Client: What is the target, and where is the site?

Consultant: It is a copper-binding protein from Methylocystis, possibly just one domain of it. The site combines the N-terminal segment, a loop rich in glycine, proline and methionine, and neighboring strands.

Client: The binder is an antibody Fv, with heavy (HC) and light (LC) chains numbered sequentially.

Target sequence: MKTYRRRQMTASIALAVGLAAGAVARDKERPVGEAEGVIRGVDAQEHKLMITHGPISGGIDMPAMTMAFQVAPSVDLSSLEKGQSVKFTVTRDDKGRYVVTAISRQK

Starting binder: VH: EVQLVESGGGLVQPGGSLRLSCAASGFTFSSNGMHWVRQATGKGLEWVSGINSYGDTFYPDSVKGRFTISRENAKNSLYLQMNSLRAGDTAVYYCARNRLVKRGGEIDFDVWGQGTTVTVSS VL: DIQMTQSPSTLSASVGDRVTITCRASQSISKYLAWYQQKPGKAPKLLIYKASTLYSGVPSRFSGSGSGTEFTLTISSLQPDDFATYYCKQASSLYTFGQGTKVEIK

Co-folded model of the target and the binder:
């Protein structure tokens, strides 16, 4: 089993709060990646998914591996099962966690 | 010109420690993933550590807990701290860039250094 | 762990020959496979990534194909500069290299 540890290293988010110059700085480009994978576990209590995923595209610098993802509250976990092939969207939040923001089954 | 130059190899006894360095130039170091790959004499290539542009680190089971990869973006430098060394760690150690382009995604290990030799012997 | 097996281990060929090297994964890696060339005493060089995408500056006589568990590297007309050892590498679950294929002069 390969364990992935993240460091919260994105200085651009944590230090940018004081720079809102009349416009909301909300459109700072948080990278959004896409990947394919297979569900290895669903943790509804912690709102997490274990996914064996391929490379993540779209500027998220993360190798292909099996890892646990946080899941955005808007994503319904109840329809997901171990063994399902999925396509999903992921971002990296202010605390350096990788968050699934959209997910769908693949045929 | 994009270059990676390894240093810090040498002879060490089993159980010992060694720190490898890799100096990068000619590209935006902080925007790329970096890796260590080793090759024992007459053997194939083995990936032994990676660090992404965010500082997250990755290891195979064979070195996990013994090797620590790190980077100093301000110095364009990559490091590998190797502890509890074994005879099986004897190899040439290469650093490599895993290039990330915004639209095309990952371009595998596209630039490599010349390697530095680590010998673990009684 | 994903095991990568190359065949043949050694291949003798003449300049001008069409050379095919095979790499097989122990489980599907989709198309997340790269090919590298290595000459003695030198670091590897990237040839192909994502199974079939030619890296910048690599001669067009090199091509890659395959997906899933079976992949090939083809050199359409072998040149003197192509005598080397070739490695495949999967990138579907961290990274694993094949054991290598040495292409030597007949």
């Amino acid at each position: 089993m390969k364990t992935y540890r993240r460091r919260q290293m994105t200085a651009s988010i944590a230090l940018a709060v004081g720079l809102a110059a009349g416009a909301v700085a909300r459109d700072k480009e948080r990278p959004v990646g896409e990947a394919e994978g297979v569900i290895r576990g669903v943790d509804a209590q912690e709102h997490k998914l274990m996914i064996t995923h391929g490379p993540i595209s779209g500027g998220i610098d993360m190798p292909a591996m099996t890892m646990a993802f946080q899941v955005a509250p808007s994503v319904d976990l109840s329809s997901l099962e171990k063994g399902q092939s999925v396509k999903f969207t992921v971002t990296r939040d202010d605390k350096g966690r990788y968050v699934v923001t959209a997910i769908s089954r693949q045929k | 010109e994009v270059q990676l130059v390894e240093s810090g190899g040498g002879l060490v006894q089993p159980g010992g420690s060694l720190r490898l360095s890799c100096a990068a130039s000619g590209f935006t170091f902080s925007s790329n993933g970096m890796h260590w790959v080793r090759q024992a004499t007459g053997k194939g290539l083995e990936w032994v550590s990676g660090i992404n542009s965010y500082g997250d680190t990755f290891y195979p089971d064979s070195v996990k807990g013994r090797f620590t990869i790190s980077r100093e973006n301000a110095k364009n430098s990559l490091y590998l701290q190797m502890n509890s060394l074994r005879a099986g760690d004897t190899a040439v150690y290469y650093c490599a860039r895993n290039r990330l382009v915004k639209r095309g995604g990952e371009i595998d290990f596209d630039v490599w250094g010349q390697g530095t030799t680590v010998t673990v012997s009684s | 762990d994903i095991q990568m097996t190359q065949s043949p281990s050694t291949l003798s060929a003449s300049v001008g020959d069409r050379v095919t090297i095979t790499c097989r994964a122990s489980q599907s890696i989709s198309k997340y496979l790269a090919w590298y060339q290595q000459k003695p005493g030198k670091a590897p060089k990237l040839l192909i990534y994502k199974a079939s995408t030619l890296y910048s500056g690599v001669p067009s006589r090199f091509s890659g194909s395959g997906s899933g568990t079976e992949f090939t590297l083809t050199i359409s007309s072998l040149q003197p500069d192509d005598f080397a050892t070739y490695y495949c590498k999967q990138a579907s679950s961290l990274y694993t290299f094949g054991q290598g294929t040495k292409v030597e002069i007949k």

How should I read the outcomes?

Consultant: All structures and effects come from computer prediction, and none is confirmed by experiment. Each design is compared with the incumbent, the best so far. Initially that is the starting Fv, which the prediction cannot place on the target with confidence.

Client: What does HC Tyr54 to Trp do, in CDR-H2?

Consultant: The modelled interface deteriorates, so the starting Fv stays. Neither version has a reliable pose, leaving no contacts to explain the difference.

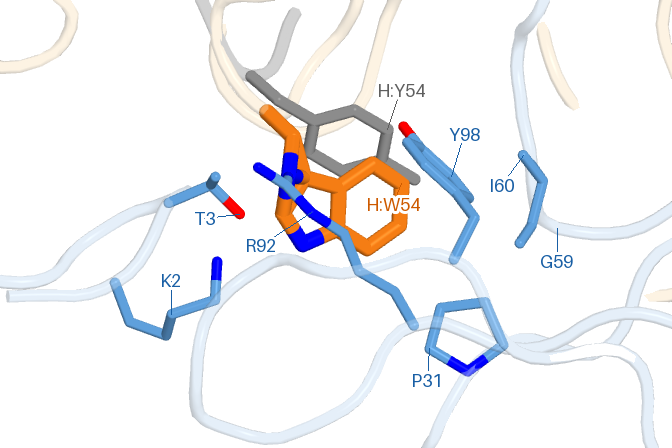
HC Tyr54 to Trp near target Pro31, Ile60 and Arg92, with the old side chain gray, the new one orange and target residues blue. Only one of the repeated predictions is pictured each time, with dashes for its possible hydrogen bonds; the text counts only contacts that most of the models share.

Client: And LC Ser93 to Asp, in CDR-L3?

Consultant: The modelled interface improves, and this becomes the incumbent. A credible pose appears, with Asp93 resting against target Met65 and hydrogen bonding to the backbone and side chain of Thr66. A carboxylate is a good acceptor, which may help anchor this loop.

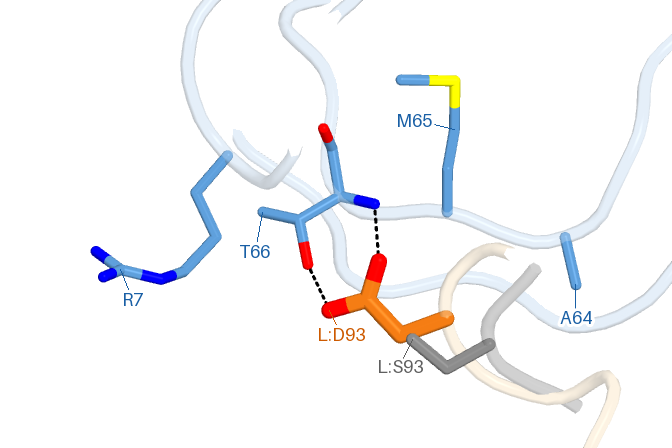
LC Ser93 to Asp beside target Met65 and Thr66.

Client: What about HC Asp56 to Lys with HC Lys102 to Thr?

Consultant: The pair is computed to be strongly unfavorable, and the pose becomes uncertain. In the incumbent, Asp56 in CDR-H2 lies against target Lys2 and Tyr4 and hydrogen bonds to the Lys2 backbone and Tyr98, while Lys102 in CDR-H3 only grazes target Gly58. Reversing the charge at 56 is the likelier cause, but neither mutation is isolated.

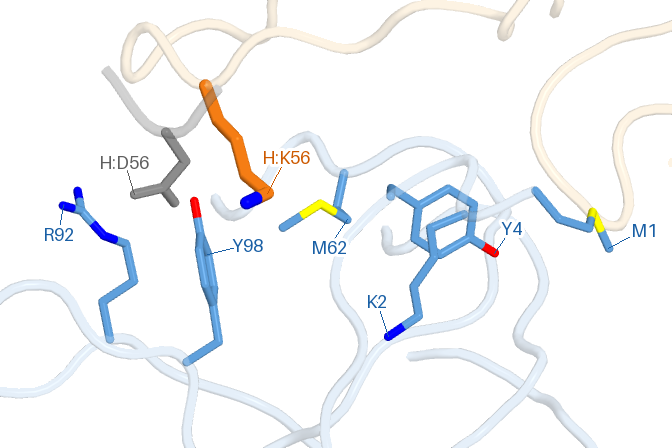
HC Asp56 to Lys near target Lys2, Tyr4 and Tyr98.

Client: How does LC Tyr95 to Ala fare?

Consultant: The modelled interface deteriorates sharply. This CDR-L3 tyrosine packs against target Pro63, and its backbone hydrogen bonds to Arg6. With alanine no dependable pose remains, probably because a methyl group cannot cover proline as an aromatic ring does.

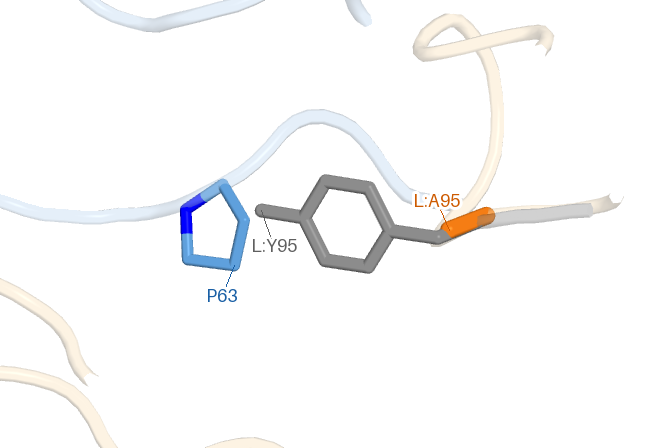
LC Tyr95 to Ala beside target Pro63.

Client: What happens with HC Leu100 to Pro, in CDR-H3?

Consultant: It is computed to be favorable and is carried forward. Leucine lies against target Asp61, whereas proline makes no consistent contact. The pose shifts, and HC Asp56 gains a salt bridge with target Arg92, although HC Glu106 comes near the like-charged Asp61. The benefit seems indirect, perhaps from proline constraining the loop.

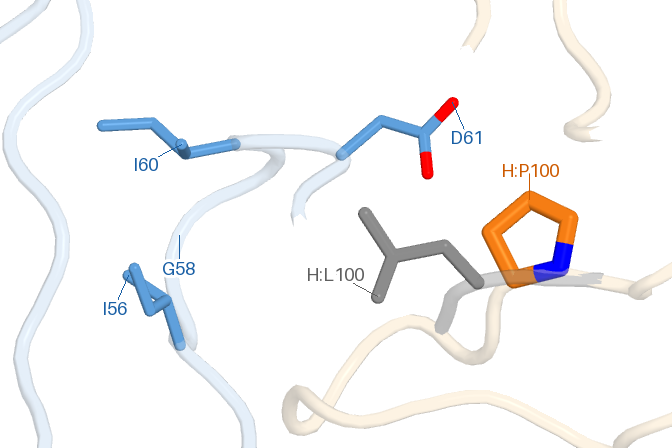
HC Leu100 to Pro near target Gly58, Ile60 and Asp61.

Client: And LC Tyr32 to Phe, in CDR-L1?

Consultant: The modelled interface deteriorates severely, with no trustworthy pose. Tyr32 packs against target Pro55, which phenylalanine should also manage. The hydroxyl seems to matter, but the contacts do not show why.

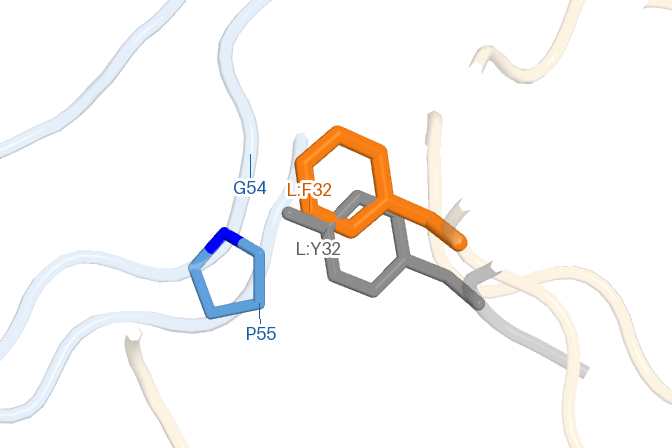
LC Tyr32 to Phe beside target Gly54 and Pro55.

Client: What does HC Tyr54 to Lys give?

Consultant: A large deterioration of the modelled interface, which loses its defined pose. Tyr54 hydrogen bonds to the backbone of target Gly59 and Asp61 and leans on Asp61 and Arg92. Lysine gives up the ring and would put a positive charge near that arginine, and either could be costly.

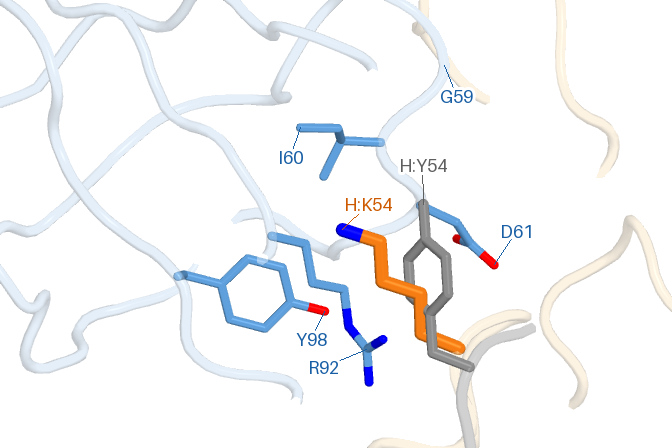
HC Tyr54 to Lys, laid onto the earlier design's pose, near target Gly59, Asp61 and Arg92.

Client: What about HC Tyr54 to Phe with HC Thr57 to Ile?

Consultant: Together they are computed to be favorable, making a new incumbent. The pose shifts, and Phe54 trades tyrosine's hydrogen bonds for packing against target Pro31 and Ile60, still touching Arg92. Thr57 has no lasting contact, but Ile57 packs against target Met1 and Thr3 and forms backbone hydrogen bonds with Lys2 and Tyr4. HC Tyr59 joins that strand-like pairing at target Tyr4, and HC Asp56 gains packing there.

HC Glu106 also leaves target Asp61, while LC Asp93 loses its contacts with target Met65 and the Thr66 backbone. Isoleucine's preference for strands may help, but the two mutations share the credit.

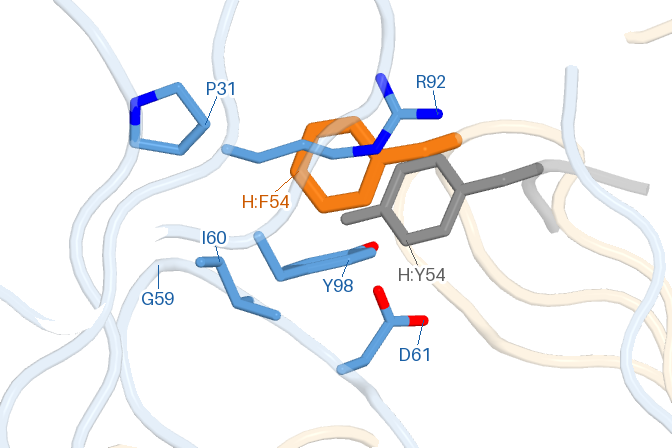
HC Tyr54 to Phe among target Pro31, Ile60 and Arg92.

Client: How about HC Val101 to Ser, in CDR-H3?

Consultant: This is computed to be highly unfavorable and leaves the placement in doubt. Val101 makes a backbone hydrogen bond with target Gly58. Serine could do the same, so valine's branched, nonpolar side chain may be supporting the loop's shape.

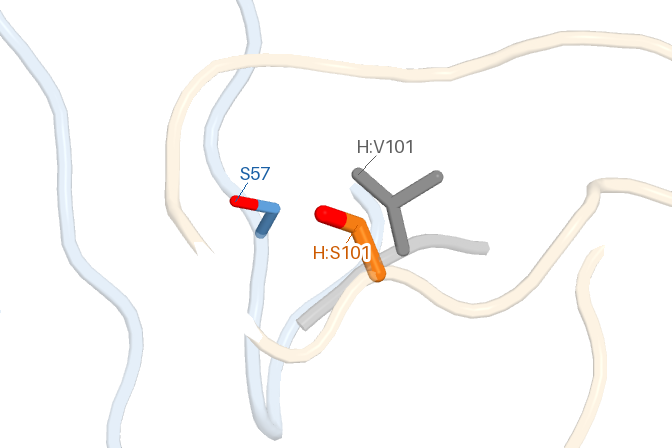
HC Val101 to Ser near target Ser57.

Client: What if LC Asp93 goes back to Ser?

Consultant: The modelled interface deteriorates greatly. Asp93 now packs against target Arg6, whereas serine just brushes Ala64. The pose shifts, and although HC Asp56 gains packing with target Tyr98, it loses Tyr4 and the Arg92 salt bridge. HC Ile57 also loses its backbone bond to target Lys2. An acid near the arginine-rich N-terminal segment may help hold the whole Fv in register.

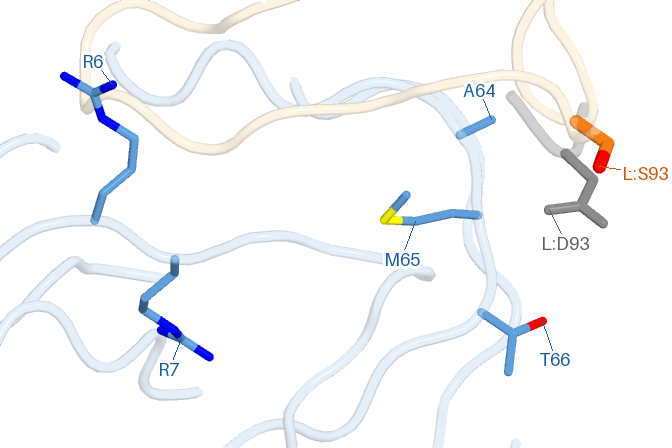
LC Asp93 to Ser near target Arg6, Ala64 and Thr66.

Client: And its neighbor, LC Ser92 to Gly?

Consultant: The modelled interface is essentially unchanged, and the incumbent stays. Serine only skims target His53, Ala64 and Met65, and glycine still skims the first two, so the side chain appears to contribute little.

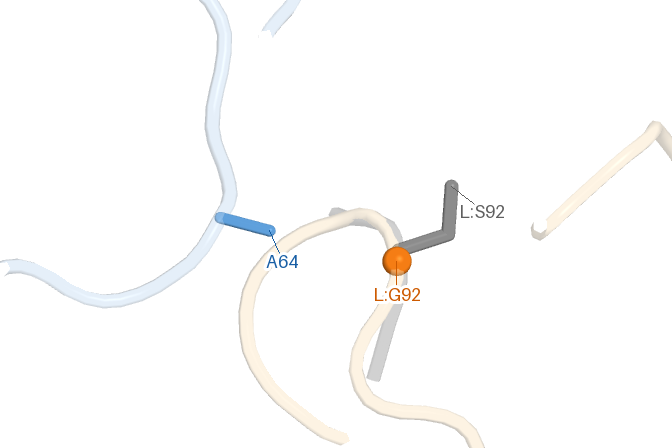
LC Ser92 to Gly beside target Ala64.

Client: What comes of HC Gly104 to Pro, in CDR-H3?

Consultant: The computed effect is very unfavorable. The Gly104 backbone hydrogen bonds to target Ser57, whereas proline lies against Met62 and Tyr98 in a different pose altogether. Proline lacks an amide hydrogen and restricts the backbone, so it probably cannot reproduce glycine's turn.

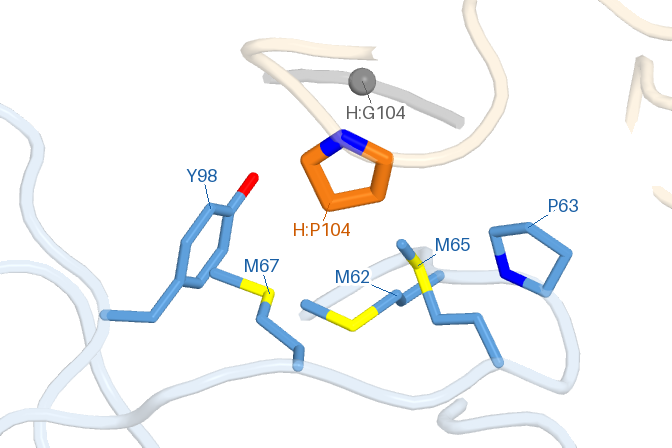
HC Gly104 to Pro, with the old binder laid onto the new pose, near target Met62 and Tyr98.

Client: What about HC Phe54 to Leu with LC Tyr32 to His?

Consultant: The modelled interface deteriorates badly, and no convincing pose survives. Phe54 contacts target Pro31, Ile60 and Arg92, while Tyr32 covers Gly54 and Pro55. Both replacements offer less packing surface, but the blame cannot be divided.

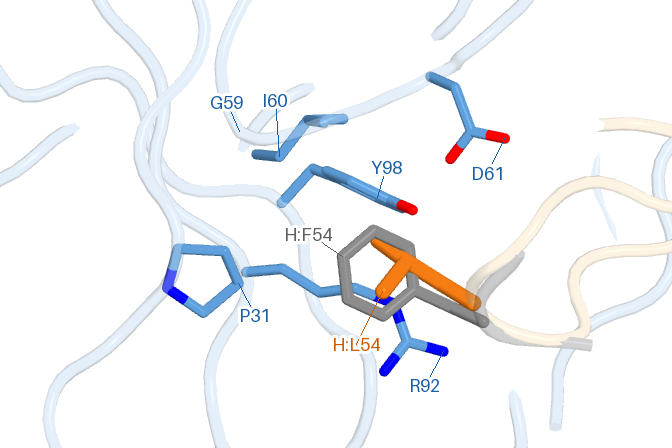
HC Phe54 to Leu, laid onto the earlier design's pose, near target Pro31, Ile60 and Arg92.

Client: And HC Asp56 to Ser with HC Val101 to Ala?

Consultant: They are computed to be markedly unfavorable, with the pose unresolved. Serine cannot keep Asp56's salt bridge to target Arg92, and its hydrogen bonds to Lys2 and Tyr98 are at risk. Alanine trims the residue whose backbone meets target Gly58. Since serine at 101 is damaging alone, the loss cannot be pinned on position 56.

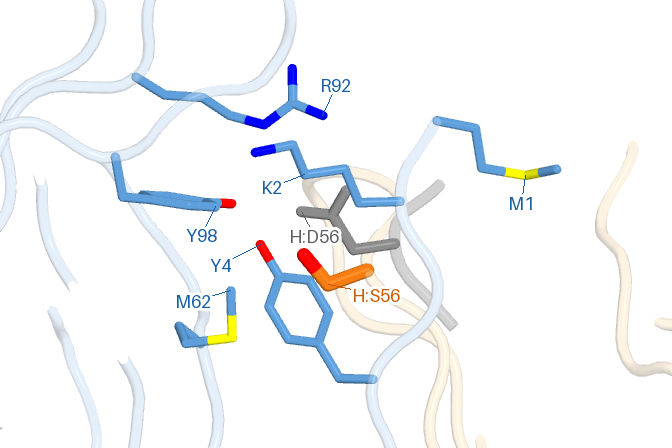
HC Asp56 to Ser, laid onto the earlier design's pose, near target Lys2, Arg92 and Tyr98.

Client: How does HC Phe58 to Trp do, in CDR-H2?

Consultant: The modelled interface deteriorates by a wide margin. Phe58 sits among target Tyr4, Met62, Pro63 and Met65, and tryptophan keeps all but Tyr4. As the pose shifts, HC Asp56 also loses target Tyr4, and HC Ile57 loses Thr3 and its backbone bond to Lys2. The larger ring seems to pry CDR-H2 from the N-terminal strand.

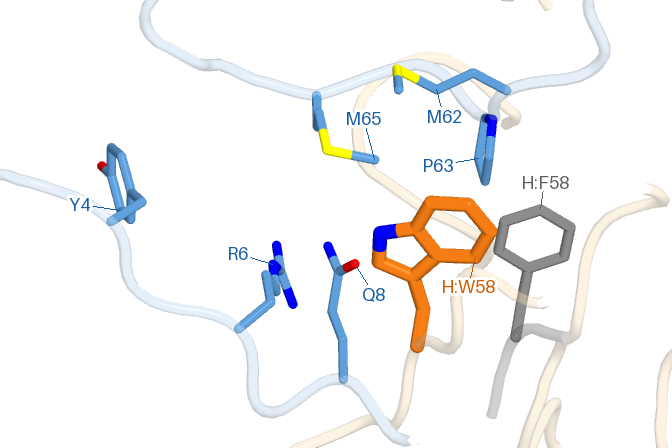
HC Phe58 to Trp among target Tyr4, Met62, Pro63 and Met65.

Client: What about HC Val101 to Thr with LC Leu94 to Pro?

Consultant: This design is computed to be strongly unfavorable and has no secure pose. Leu94 in CDR-L3 packs against target Arg5, Arg6 and Pro63 and makes a backbone hydrogen bond with Ala64, which proline could disrupt. Threonine keeps valine's branching but adds polarity where the backbone meets target Gly58. Either mutation may be responsible.

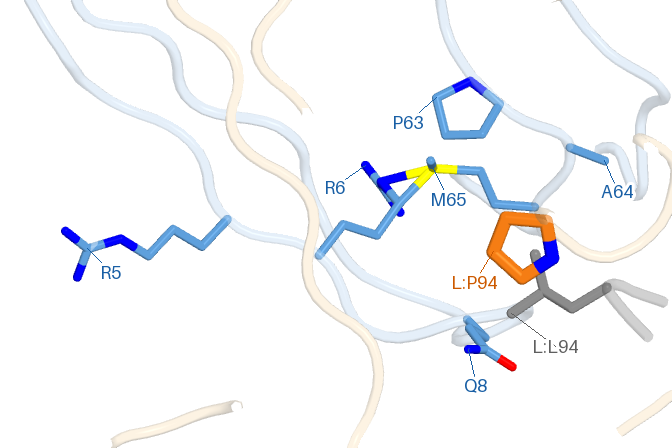
LC Leu94 to Pro near target Arg5, Arg6, Pro63 and Ala64.

Client: And HC Asp108 to Gly with LC Ser92 to Gly?

Consultant: The modelled interface improves, and both mutations are kept. Gly92 again only skims target His53 and Ala64. As it is neutral alone, the gain probably comes from position 108 in CDR-H3, or from the combination. Neither Asp108 nor Gly108 touches the target consistently, so the contacts do not explain it.

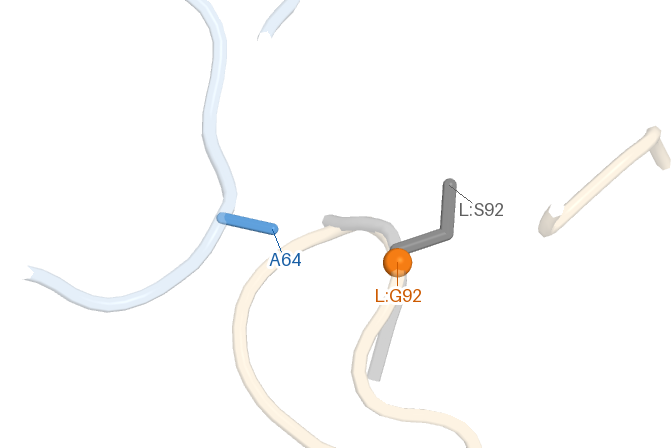
LC Ser92 to Gly next to target Ala64.

Client: What does HC Asn98 to His do, in CDR-H3?

Consultant: It is computed to be unfavorable. Asparagine has no stable target contact, and histidine adds a hydrogen bond to target Asp61. However, HC Asn52 loses its packing against Asp61 and HC Ser53 loses its hydrogen bonds to it. The new bond apparently displaces a better arrangement.

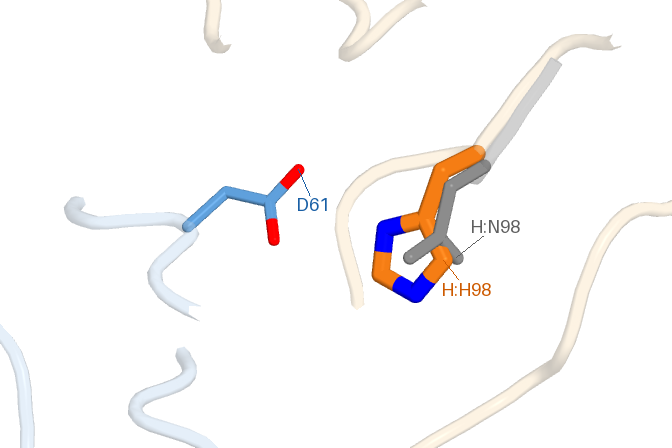
HC Asn98 to His beside target Asp61.

Client: Which design is best overall?

Consultant: The one with HC Phe54, Ile57, Pro100 and Gly108, plus LC Gly92 and Asp93. Its modelled interface improves greatly on the start and is predicted with confidence.

Final binder: VH: EVQLVESGGGLVQPGGSLRLSCAASGFTFSSNGMHWVRQATGKGLEWVSGINSFGDIFYPDSVKGRFTISRENAKNSLYLQMNSLRAGDTAVYYCARNRPVKRGGEIGFDVWGQGTTVTVSS VL: DIQMTQSPSTLSASVGDRVTITCRASQSISKYLAWYQQKPGKAPKLLIYKASTLYSGVPSRFSGSGSGTEFTLTISSLQPDDFATYYCKQAGDLYTFGQGTKVEIK

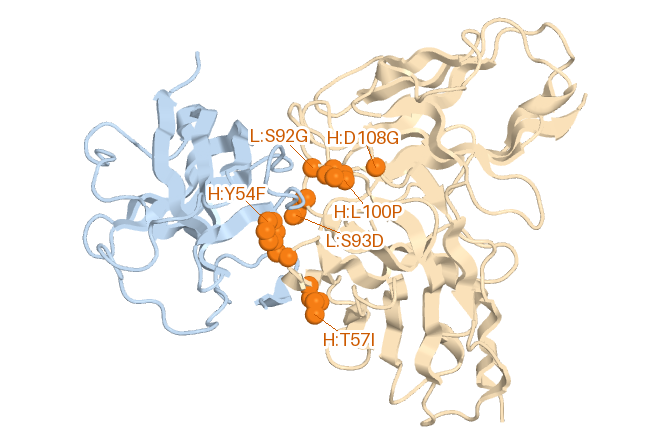
The whole final complex, with the target pale blue, the binder pale orange and side chains that differ from the start as orange spheres.

Client: So what does this target want from a binder?

Consultant: The predictions favor a CDR-H2 that pairs with the target's N-terminal strand through HC Ile57 and Tyr59. Around that, they favor phenylalanine at HC 54 against target Pro31 and Ile60, an acid at HC 56 facing Arg92, and phenylalanine at HC 58 between Tyr4 and the methionines. Small polar HC Asn52 and Ser53 hold target Asp61.

In CDR-H3, they favor HC Pro100, with nonpolar Val101 and flexible Gly104 presenting backbone to target Gly58 and Ser57, and probably Gly108. On the LC, they favor Tyr32 over target Pro55, an acid at 93, and Leu94 and Tyr95 against target Pro63 and Arg6.

They argue against lysine at HC 54, serine at HC 101, proline at HC 104 and extra bulk at HC 58. They also disfavor stripping LC Tyr32 of its hydroxyl or LC Tyr95 of its ring, and adding a bond to target Asp61 at the expense of those already there.